Designing a minibinder against a cyanobacterial L,D-transpeptidase

The site on this L,D-transpeptidase from Cyanobacteriota posed a familiar chemical problem: greasy side chains lay among charged and polar groups. A binder had to cover the former without stripping water from the latter and leaving them unpaired.

The target sequence: MDAPSPLKRCLMVLCFGAAGLLAAGAWQDQVSDRWRFEEPFARTRLVRLATVITQAPDTLMTANTRVVISLSRRRLILYQNDEVQGEFSVAIGQDDWETPAGEFVVRDMRTDPVWQHPITKEAIGPGPSNPLGSRWIGFLVEGQYHIGIHGTNQETLIGEAVSHGCVRMLEADINTLYSHVKVGTPIKVVP

The starting minibinder, 64 residues long: QPGYENLTPEEQKKYDKEFKKLMKPAMKRGRKEAREYRRQAKGMSPAEREALEEEIANRPPQNQ

Backbone model:
Amino acid sequence: MDAPSPLKRCLMVLCFGAAGLLAAGAWQDQVSDRWRFEEPFARTRLVRLATVITQAPDTLMTANTRVVISLSRRRLILYQNDEVQGEFSVAIGQDDWETPAGEFVVRDMRTDPVWQHPITKEAIGPGPSNPLGSRWIGFLVEGQYHIGIHGTNQETLIGEAVSHGCVRMLEADINTLYSHVKVGTPIKVVP
Amino acid sequence: QPGYENLTPEEQKKYDKEFKKLMKPAMKRGRKEAREYRRQAKGMSPAEREALEEEIANRPPQNQ
């Protein structure tokens, strides 16, 4: 655990004006919140953050954590220090819309996310009508399409293969998961 | 999804078409992984499959 020097962390923050890197995680944990800038949130972050935000600093709860998603069991397993810390039921992508198996990392995180309509670009703020629930953990981006782990306003569907690729969790479960992951946390999706 | 049910049927059709086009490579890689897993898990009991998943979960990352 060799964090960058305080000077390097300060310089990284200054170089990115709009999206600083974390010198102290709590103050900068909103760095991936980009709705305020009216830009394609992934593109701007990718260009500037690829060299600066490869991994957020650890907290006690995020230290040595990794996530495994079993598509066949429809379960998400949280490991810390190579021990199972939690295991949760999930909804996954349905046939023809499978959640992609493979190895990923957490790319961005949001609390109380704004959902943007993929065609009209209309935004729905946080609340019971927001299909993302209260937390978003993104791990795959292709153009304007994002695959991630999120909460849900339809908890009765948890445990089923019903999504268009995203992984859905009960609200209590994603709140627990969210506190144990950071940008850079490994995510492995197994069949 | 998310929010697929909030789309009109016409928006749903457009979304499905664009999503499949852009996500096709990732889905193809995922299907390759699924085929390899099924080959490795052939004939295993549920307990043996759980042990296989734990072994896979404990493998070092393959770096992309």
């Amino acid at each position: 655990m060799d964090a960058p020097s305080p000077l390097k962390r300060c310089l990284m923050v200054l170089c990115f004006g709009a999206a600083g890197l974390l010198a102290a995680g709590a103050w900068q944990d909103q760095v991936s919140d980009r709705w305020r800038f009216e830009e394609p949130f992934a593109r701007t972050r990718l260009v500037r953050l690829a060299t600066v935000i490869t991994q957020a600093p650890d907290t006690l709860m995020t230290a040595n954590t990794r996530v495994v998603i079993s598509l066949s069991r429809r379960r998400l397993i949280l490991y810390q220090n190579d021990e199972v810390q939690g295991e949760f039921s999930v909804a996954i992508g349905q046939d023809d819309w499978e959640t992609p198996a493979g190895e990923f990392v957490v790319r961005d995180m949001r609390t109380d996310p704004v959902w943007q309509h993929p065609i009209t670009k209309e935004a729905i703020g946080p609340g019971p009508s927001n299909p993302l629930g209260s937390r978003w953990i993104g791990f795959l981006v292709e153009g304007q399409y994002h695959i991630g782990i999120h909460g849900t306003n339809q908890e009765t569907l948890i445990g089923e293969a019903v999504s268009h690729g995203c992984v859905r969790m009960l609200e209590a479960d994603i709140n627990t998961l969210y506190s144990h992951v950071k940008v850079g946390t490994p995510i492995k999706v197994v069949p | 999804q998310p929010g697929y049910e909030n789309l009109t049927p016409e928006e749903q059709k457009k979304y499905d078409k664009e999503f499949k086009k852009l996500m096709k490579p990732a889905m193809k890689r995922g299907r390759k992984e699924a085929r390899e897993y099924r080959r490795q898990a052939k004939g295993m009991s549920p307990a043996e499959r759980e042990a296989l998943e734990e072994e896979i979960a404990n493998r070092p990352p393959q770096n992309q």

All structures and binding outcomes described here were computed predictions, and none was measured. Each mutant was made from, and compared with, the best design so far, called the current lead. Mutations always refer to the binder.

Mutant 1. K20W, in helix 1, was predicted to make no real difference, so the starting design remained the current lead. That design had no reliable placement on the target. The tryptophan was modelled against target D96 and W97, but this contact brought no evident advantage.

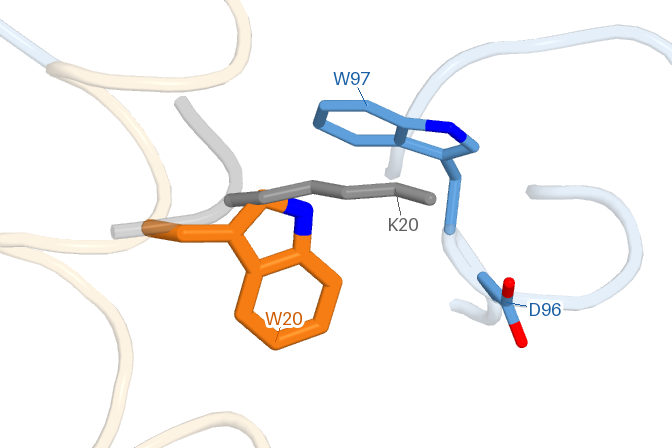
K20W is shown with target D96 and W97, with the old side chain gray, the new one orange and target residues blue. The close-ups each come from a single predicted structure, whose polar contacts are dashed; the text counts only contacts that most of the models share.

Mutant 2. E33L, further along helix 1, was predicted to stabilize the complex and was kept. Where there had been no settled pose, leucine now rested on target A101. Trading a carboxylate for hydrocarbon may have made this surface easier to bury.

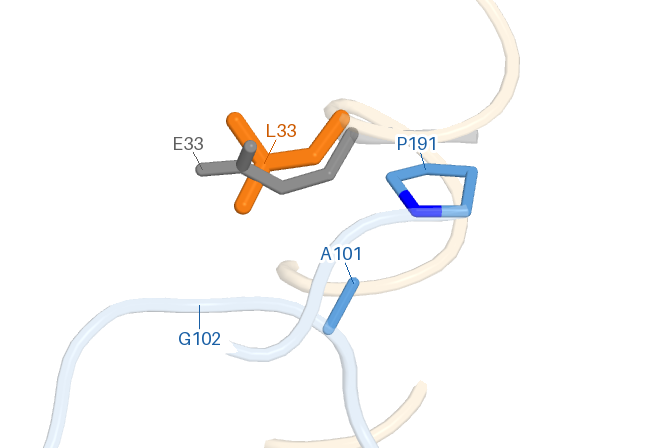
E33L is shown with target A101, G102 and P191.

Mutant 3. N6L, in the N-terminal loop, was expected to help and gave the new current lead. Asparagine had only grazed target S129, whereas leucine lay against target W115, as did neighboring binder L7. Binder Y15 and F19 left target H164, but covering the indole with two leucines plausibly outweighed that loss.

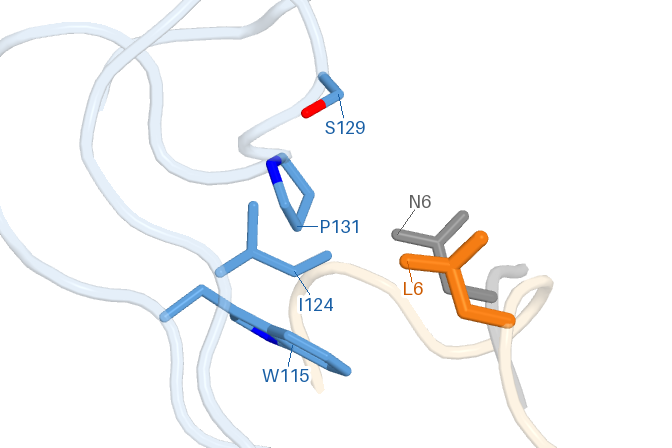
N6L is shown with target W115, I124, S129 and P131.

Mutant 4. For A26L, in helix 1, the predicted effect was negative, and it was set aside. Alanine had touched target P100, while leucine reached target L140 instead. Binder L7 lost target W115 and binder M23 lost target I147, suggesting that in this setting the extra bulk disturbed the fit elsewhere.

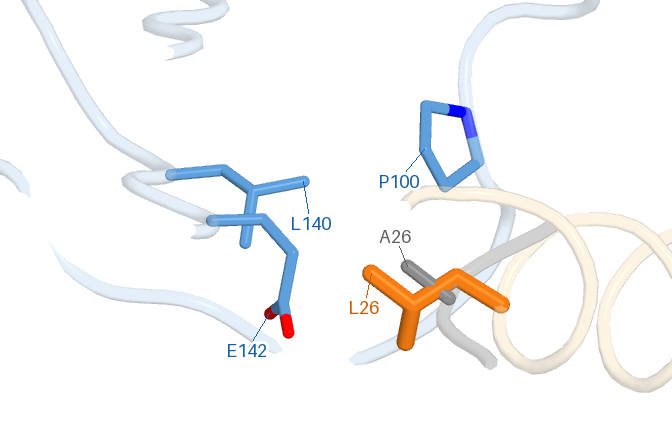
A26L is shown with target P100, L140 and E142.

Mutant 5. Y4H+A26L was predicted to destabilize the complex severely and was dropped. In the loop, histidine kept tyrosine's contact with target H164, and the leucine again met target L140. The larger penalty than with A26L alone pointed to Y4H, although the contacts did not reveal why.

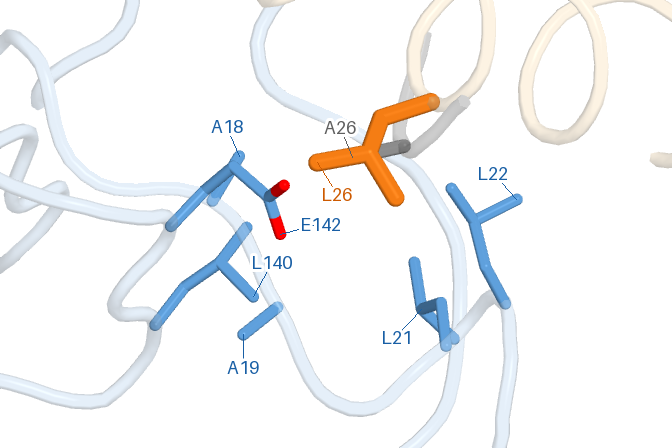
A26L is shown with target L21, L22, L140 and E142, with the old binder laid onto the new pose.

Mutant 6. A26L+G30S+E53A had a positive predicted effect, and all three mutations were carried forward. Leucine now spanned target P100 and L140. Serine, replacing a glycine that had merely brushed target A101, hydrogen-bonded to the backbone of target T99 and A101. In helix 2, position 53 exchanged a salt bridge with target R73 for nonpolar contact with V190 and P191, while binder E54 paired with target K188. Since A26L alone had been unfavorable, its companions probably mattered, but their shares could not be separated.

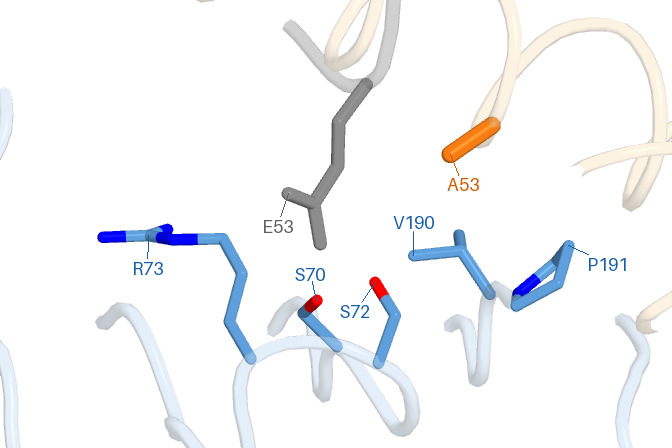
E53A is shown with target R73, V190 and P191.

Mutant 7. D16Q+E18D+L33R, all in helix 1, was expected to hurt and was discarded. Position 16 stayed on target W97, and position 33 remained peripheral. The shorter aspartate at 18 lost the hydrogen bond to target Y145. Binder K20 and M27 also left target W97, and binder R29 released the backbone of target A101, so several losses may have contributed.

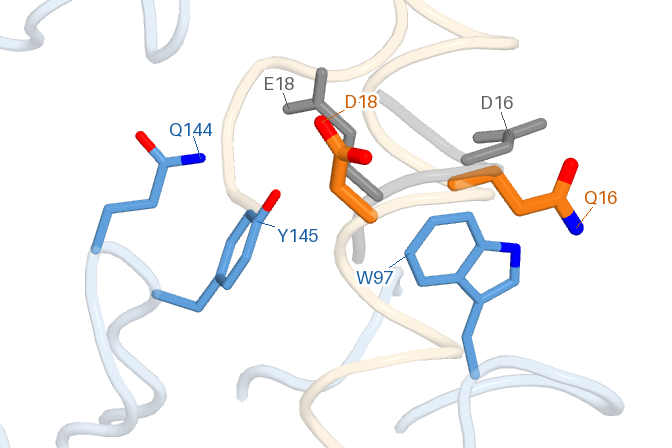
E18D and D16Q are shown with target W97, Q144 and Y145.

Mutant 8. E11W+L26K, both in helix 1, was predicted to destabilize the complex and was not kept. Lysine preserved leucine's contacts and added a salt bridge to target E142. Tryptophan, however, retained only target I119, giving up glutamate's hydrogen bond to target H117. That loss may have outweighed the new charge pair, though neither mutation was tested alone.

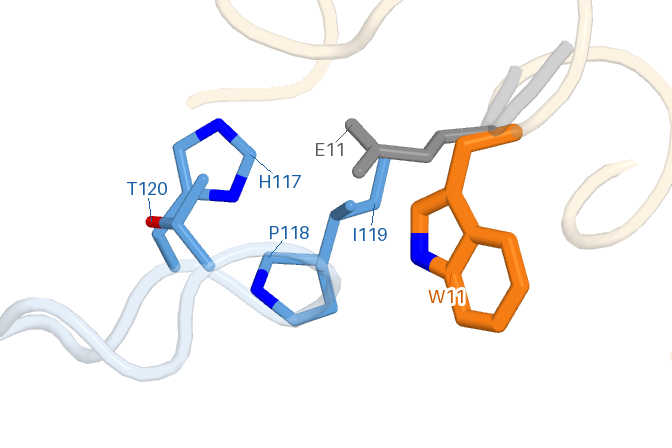
E11W is shown with target H117, P118, I119 and T120.

Mutant 9. The predicted effect of L7E was strongly negative, and the current lead stood. This loop leucine had nestled against target W115, H117 and P118. Glutamate hydrogen-bonded to H117, but the binder shifted, and its Q1 and P2 lost backbone hydrogen bonds to the target. A charge seemed poorly suited to this largely nonpolar patch.

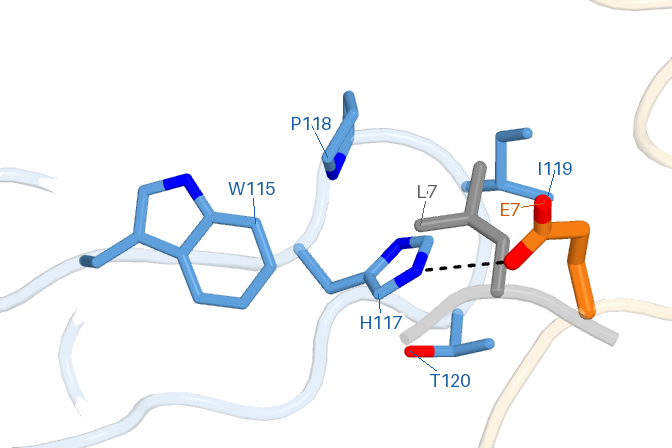
L7E is shown with target W115, H117, P118 and I119.

Mutant 10. L26R+A57I was predicted to stabilize the complex and became the current lead. Arginine kept the packing against target P100 and L140 and formed a salt bridge with target E142, as suited a hydrocarbon stem with a charged tip. In helix 2, isoleucine added target G102 to alanine's contacts with K188 and V190. Either mutation, or both, could have supplied the gain.

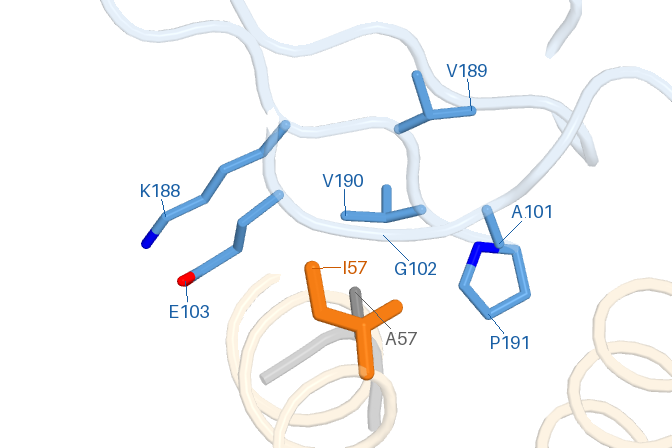
A57I is shown with target G102, E103, K188 and V190.

Mutant 11. Y4P was expected to hurt, so tyrosine stayed. Its ring had leaned on target H164, whereas proline found no lasting partner. Binder P2 also lost its backbone hydrogen bond to target W115. Removing the ring and constraining the backbone may both have unsettled the loop.

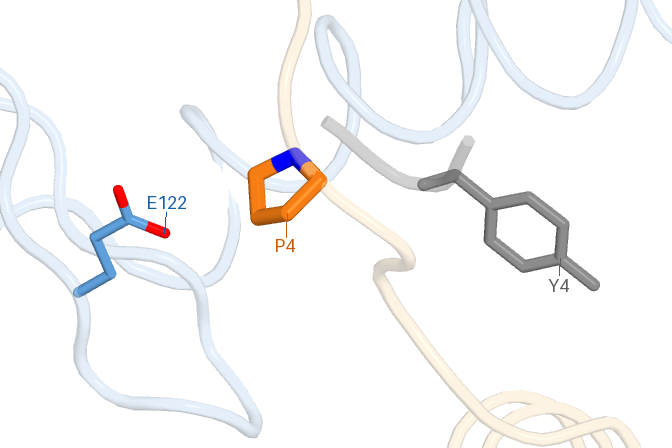
Y4P is shown with target E122, with the old binder laid onto the new pose.

Mutant 12. L6S+R31A was predicted to destabilize the complex greatly and was rejected. Serine lost leucine's hold on target W115 and P131, while alanine in helix 1 could not replace arginine's salt bridge to target E98. A hydrophobic contact and a charge pair vanished together, leaving their separate costs unknown.

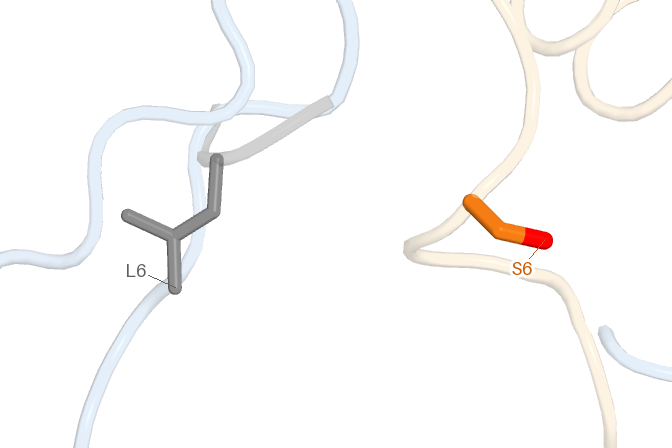
L6S is shown with the old binder laid onto the new pose and no target residue near enough to draw.

Mutant 13. F19Y+L22V, in the middle of helix 1, was expected to help, and both mutations entered the current lead. Tyrosine retained phenylalanine's packing on target W97 and Y145 and added a backbone hydrogen bond with Y145. Valine touched target E142 as well as Y145. Binder E18 lost its hydrogen bond to target Y145, but binder Y4 gained target W97 and binder M23 regained target I147, suggesting a better overall fit.

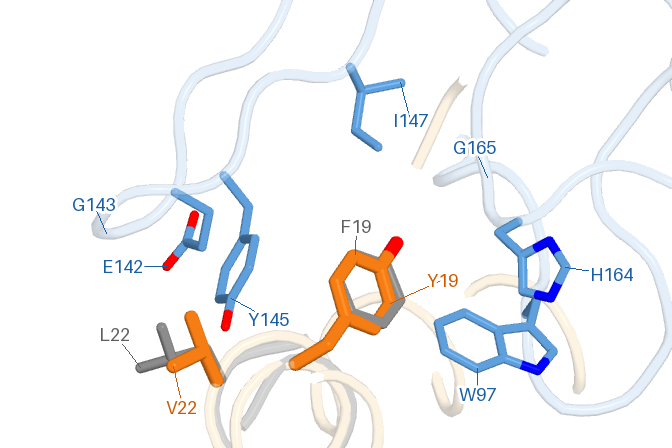
F19Y and L22V are shown with target W97, E142, Y145 and I147.

Mutant 14. For E11K, the predicted effect was sharply negative, and glutamate was retained. It had hydrogen-bonded to target H117 and lain against I119, while lysine made no persistent contact. Binder Q1 and P2 lost contacts too. Together with mutant 8, this suggested that the glutamate helped secure the start of helix 1 and the adjoining loop.

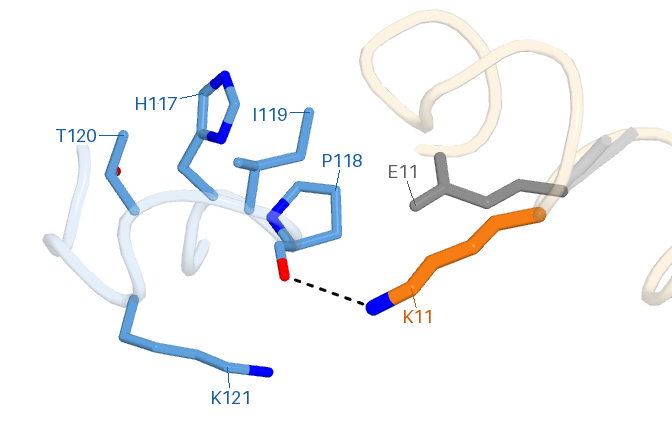
E11K is shown with target H117, I119 and K121.

Mutant 15. L6A was predicted to destabilize the complex and was left behind. Alanine did not reach target W115 or P131, and binder L7 also slipped off W115. This single mutation supported the inference that position 6 needed nonpolar bulk, which asparagine and serine had also lacked.

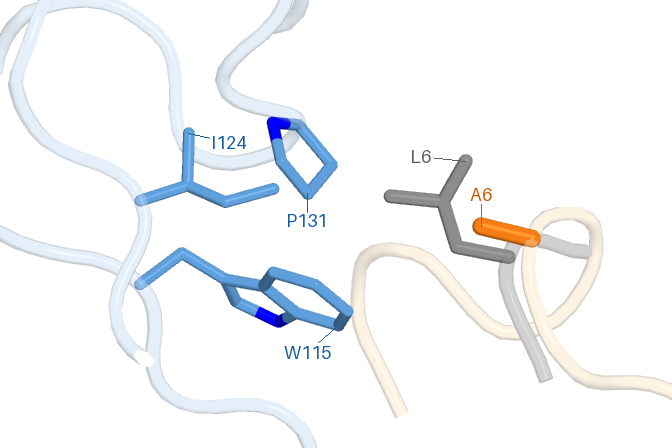
L6A is shown with target W115, I124 and P131.

Mutant 16. I57V was expected neither to help nor to hurt, so isoleucine remained. Valine kept target G102 and V190 but gave up E103 and K188, while binder E54 packed against that lysine. The smaller branched side chain apparently covered enough of this surface.

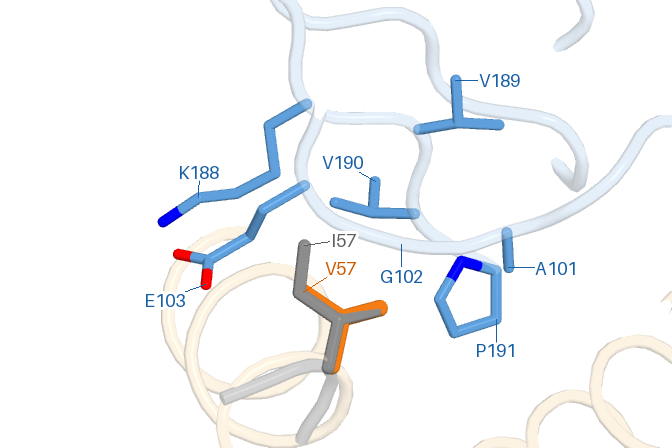
I57V is shown with target G102, E103, K188 and V190.

Mutant 17. V22L+E50V had a negative predicted effect and was not adopted. Leucine touched target E142 and Y145, just as valine had. In helix 2, position 50 went from skimming target R73 to having no regular partner. Binder Y4 lost target W97, but the contacts at the mutated positions offered little explanation.

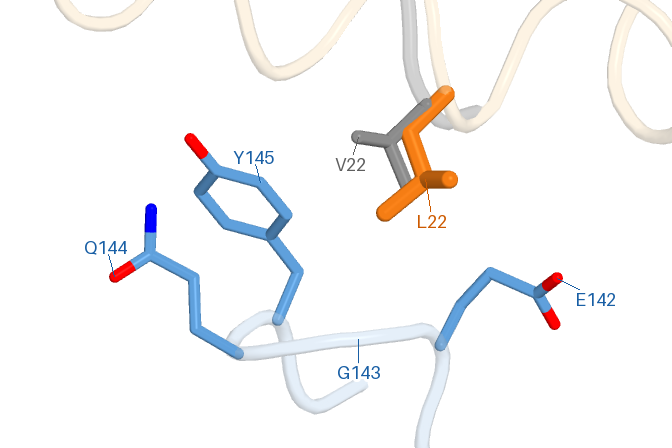
V22L is shown with target E142, G143, Q144 and Y145.

Mutant 18. Y15W, in helix 1, was predicted to leave stability about the same, and the current lead was unchanged. Tryptophan kept tyrosine's contacts with target W97, P118 and Y145 and added H164. Binder Y4 meanwhile lost target W97, perhaps offsetting that addition.

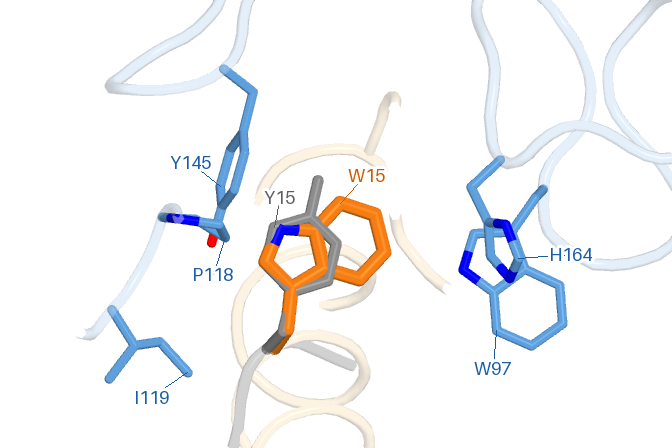
Y15W is shown with target W97, P118, Y145 and H164.

The best design overall was mutant 13, carrying N6L+F19Y+L22V+A26R+G30S+E33L+E53A+A57I. It was predicted to bind far better than the start, with a confidently modelled interface.

Its sequence: QPGYELLTPEEQKKYDKEYKKVMKPRMKRSRKLAREYRRQAKGMSPAEREALAEEIINRPPQNQ

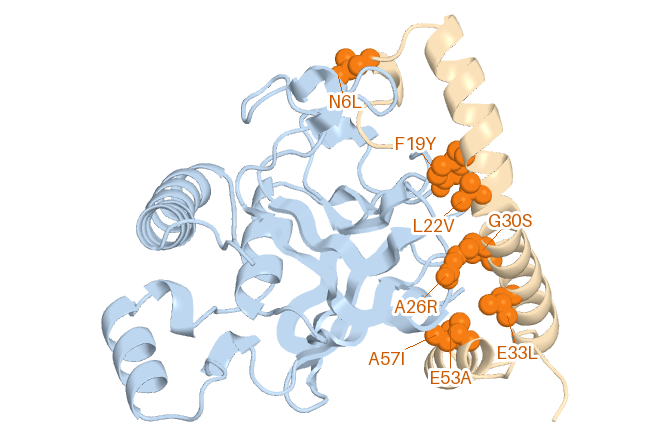
The whole final complex is shown with the target pale blue, the binder pale orange and side chains that differ from the start as orange spheres.

What, then, did this target want? In the binder's loop, the predictions favored leucines at 6 and 7 against target W115 and tyrosine at 4 beside target H164. Along helix 1, they favored glutamate at 11 for target H117, and aromatic rings at 15 and 19 against target W97 and Y145, with tyrosine or tryptophan serving about equally at 15.

Other preferences rested on combined mutations and were less certain: valine at 22, arginine at 26 reaching target E142, serine at 30 bonding to the target backbone, and arginine at 31 pairing with target E98. In helix 2, the favored design placed alanine at 53 and a branched nonpolar residue at 57 over target V190.

The predictions argued against small or polar residues at 6, a negative charge at 7, proline and probably histidine at 4, and lysine and possibly tryptophan at 11. Above all, they favored adding contacts while preserving the loop's hold around target W115 and H117.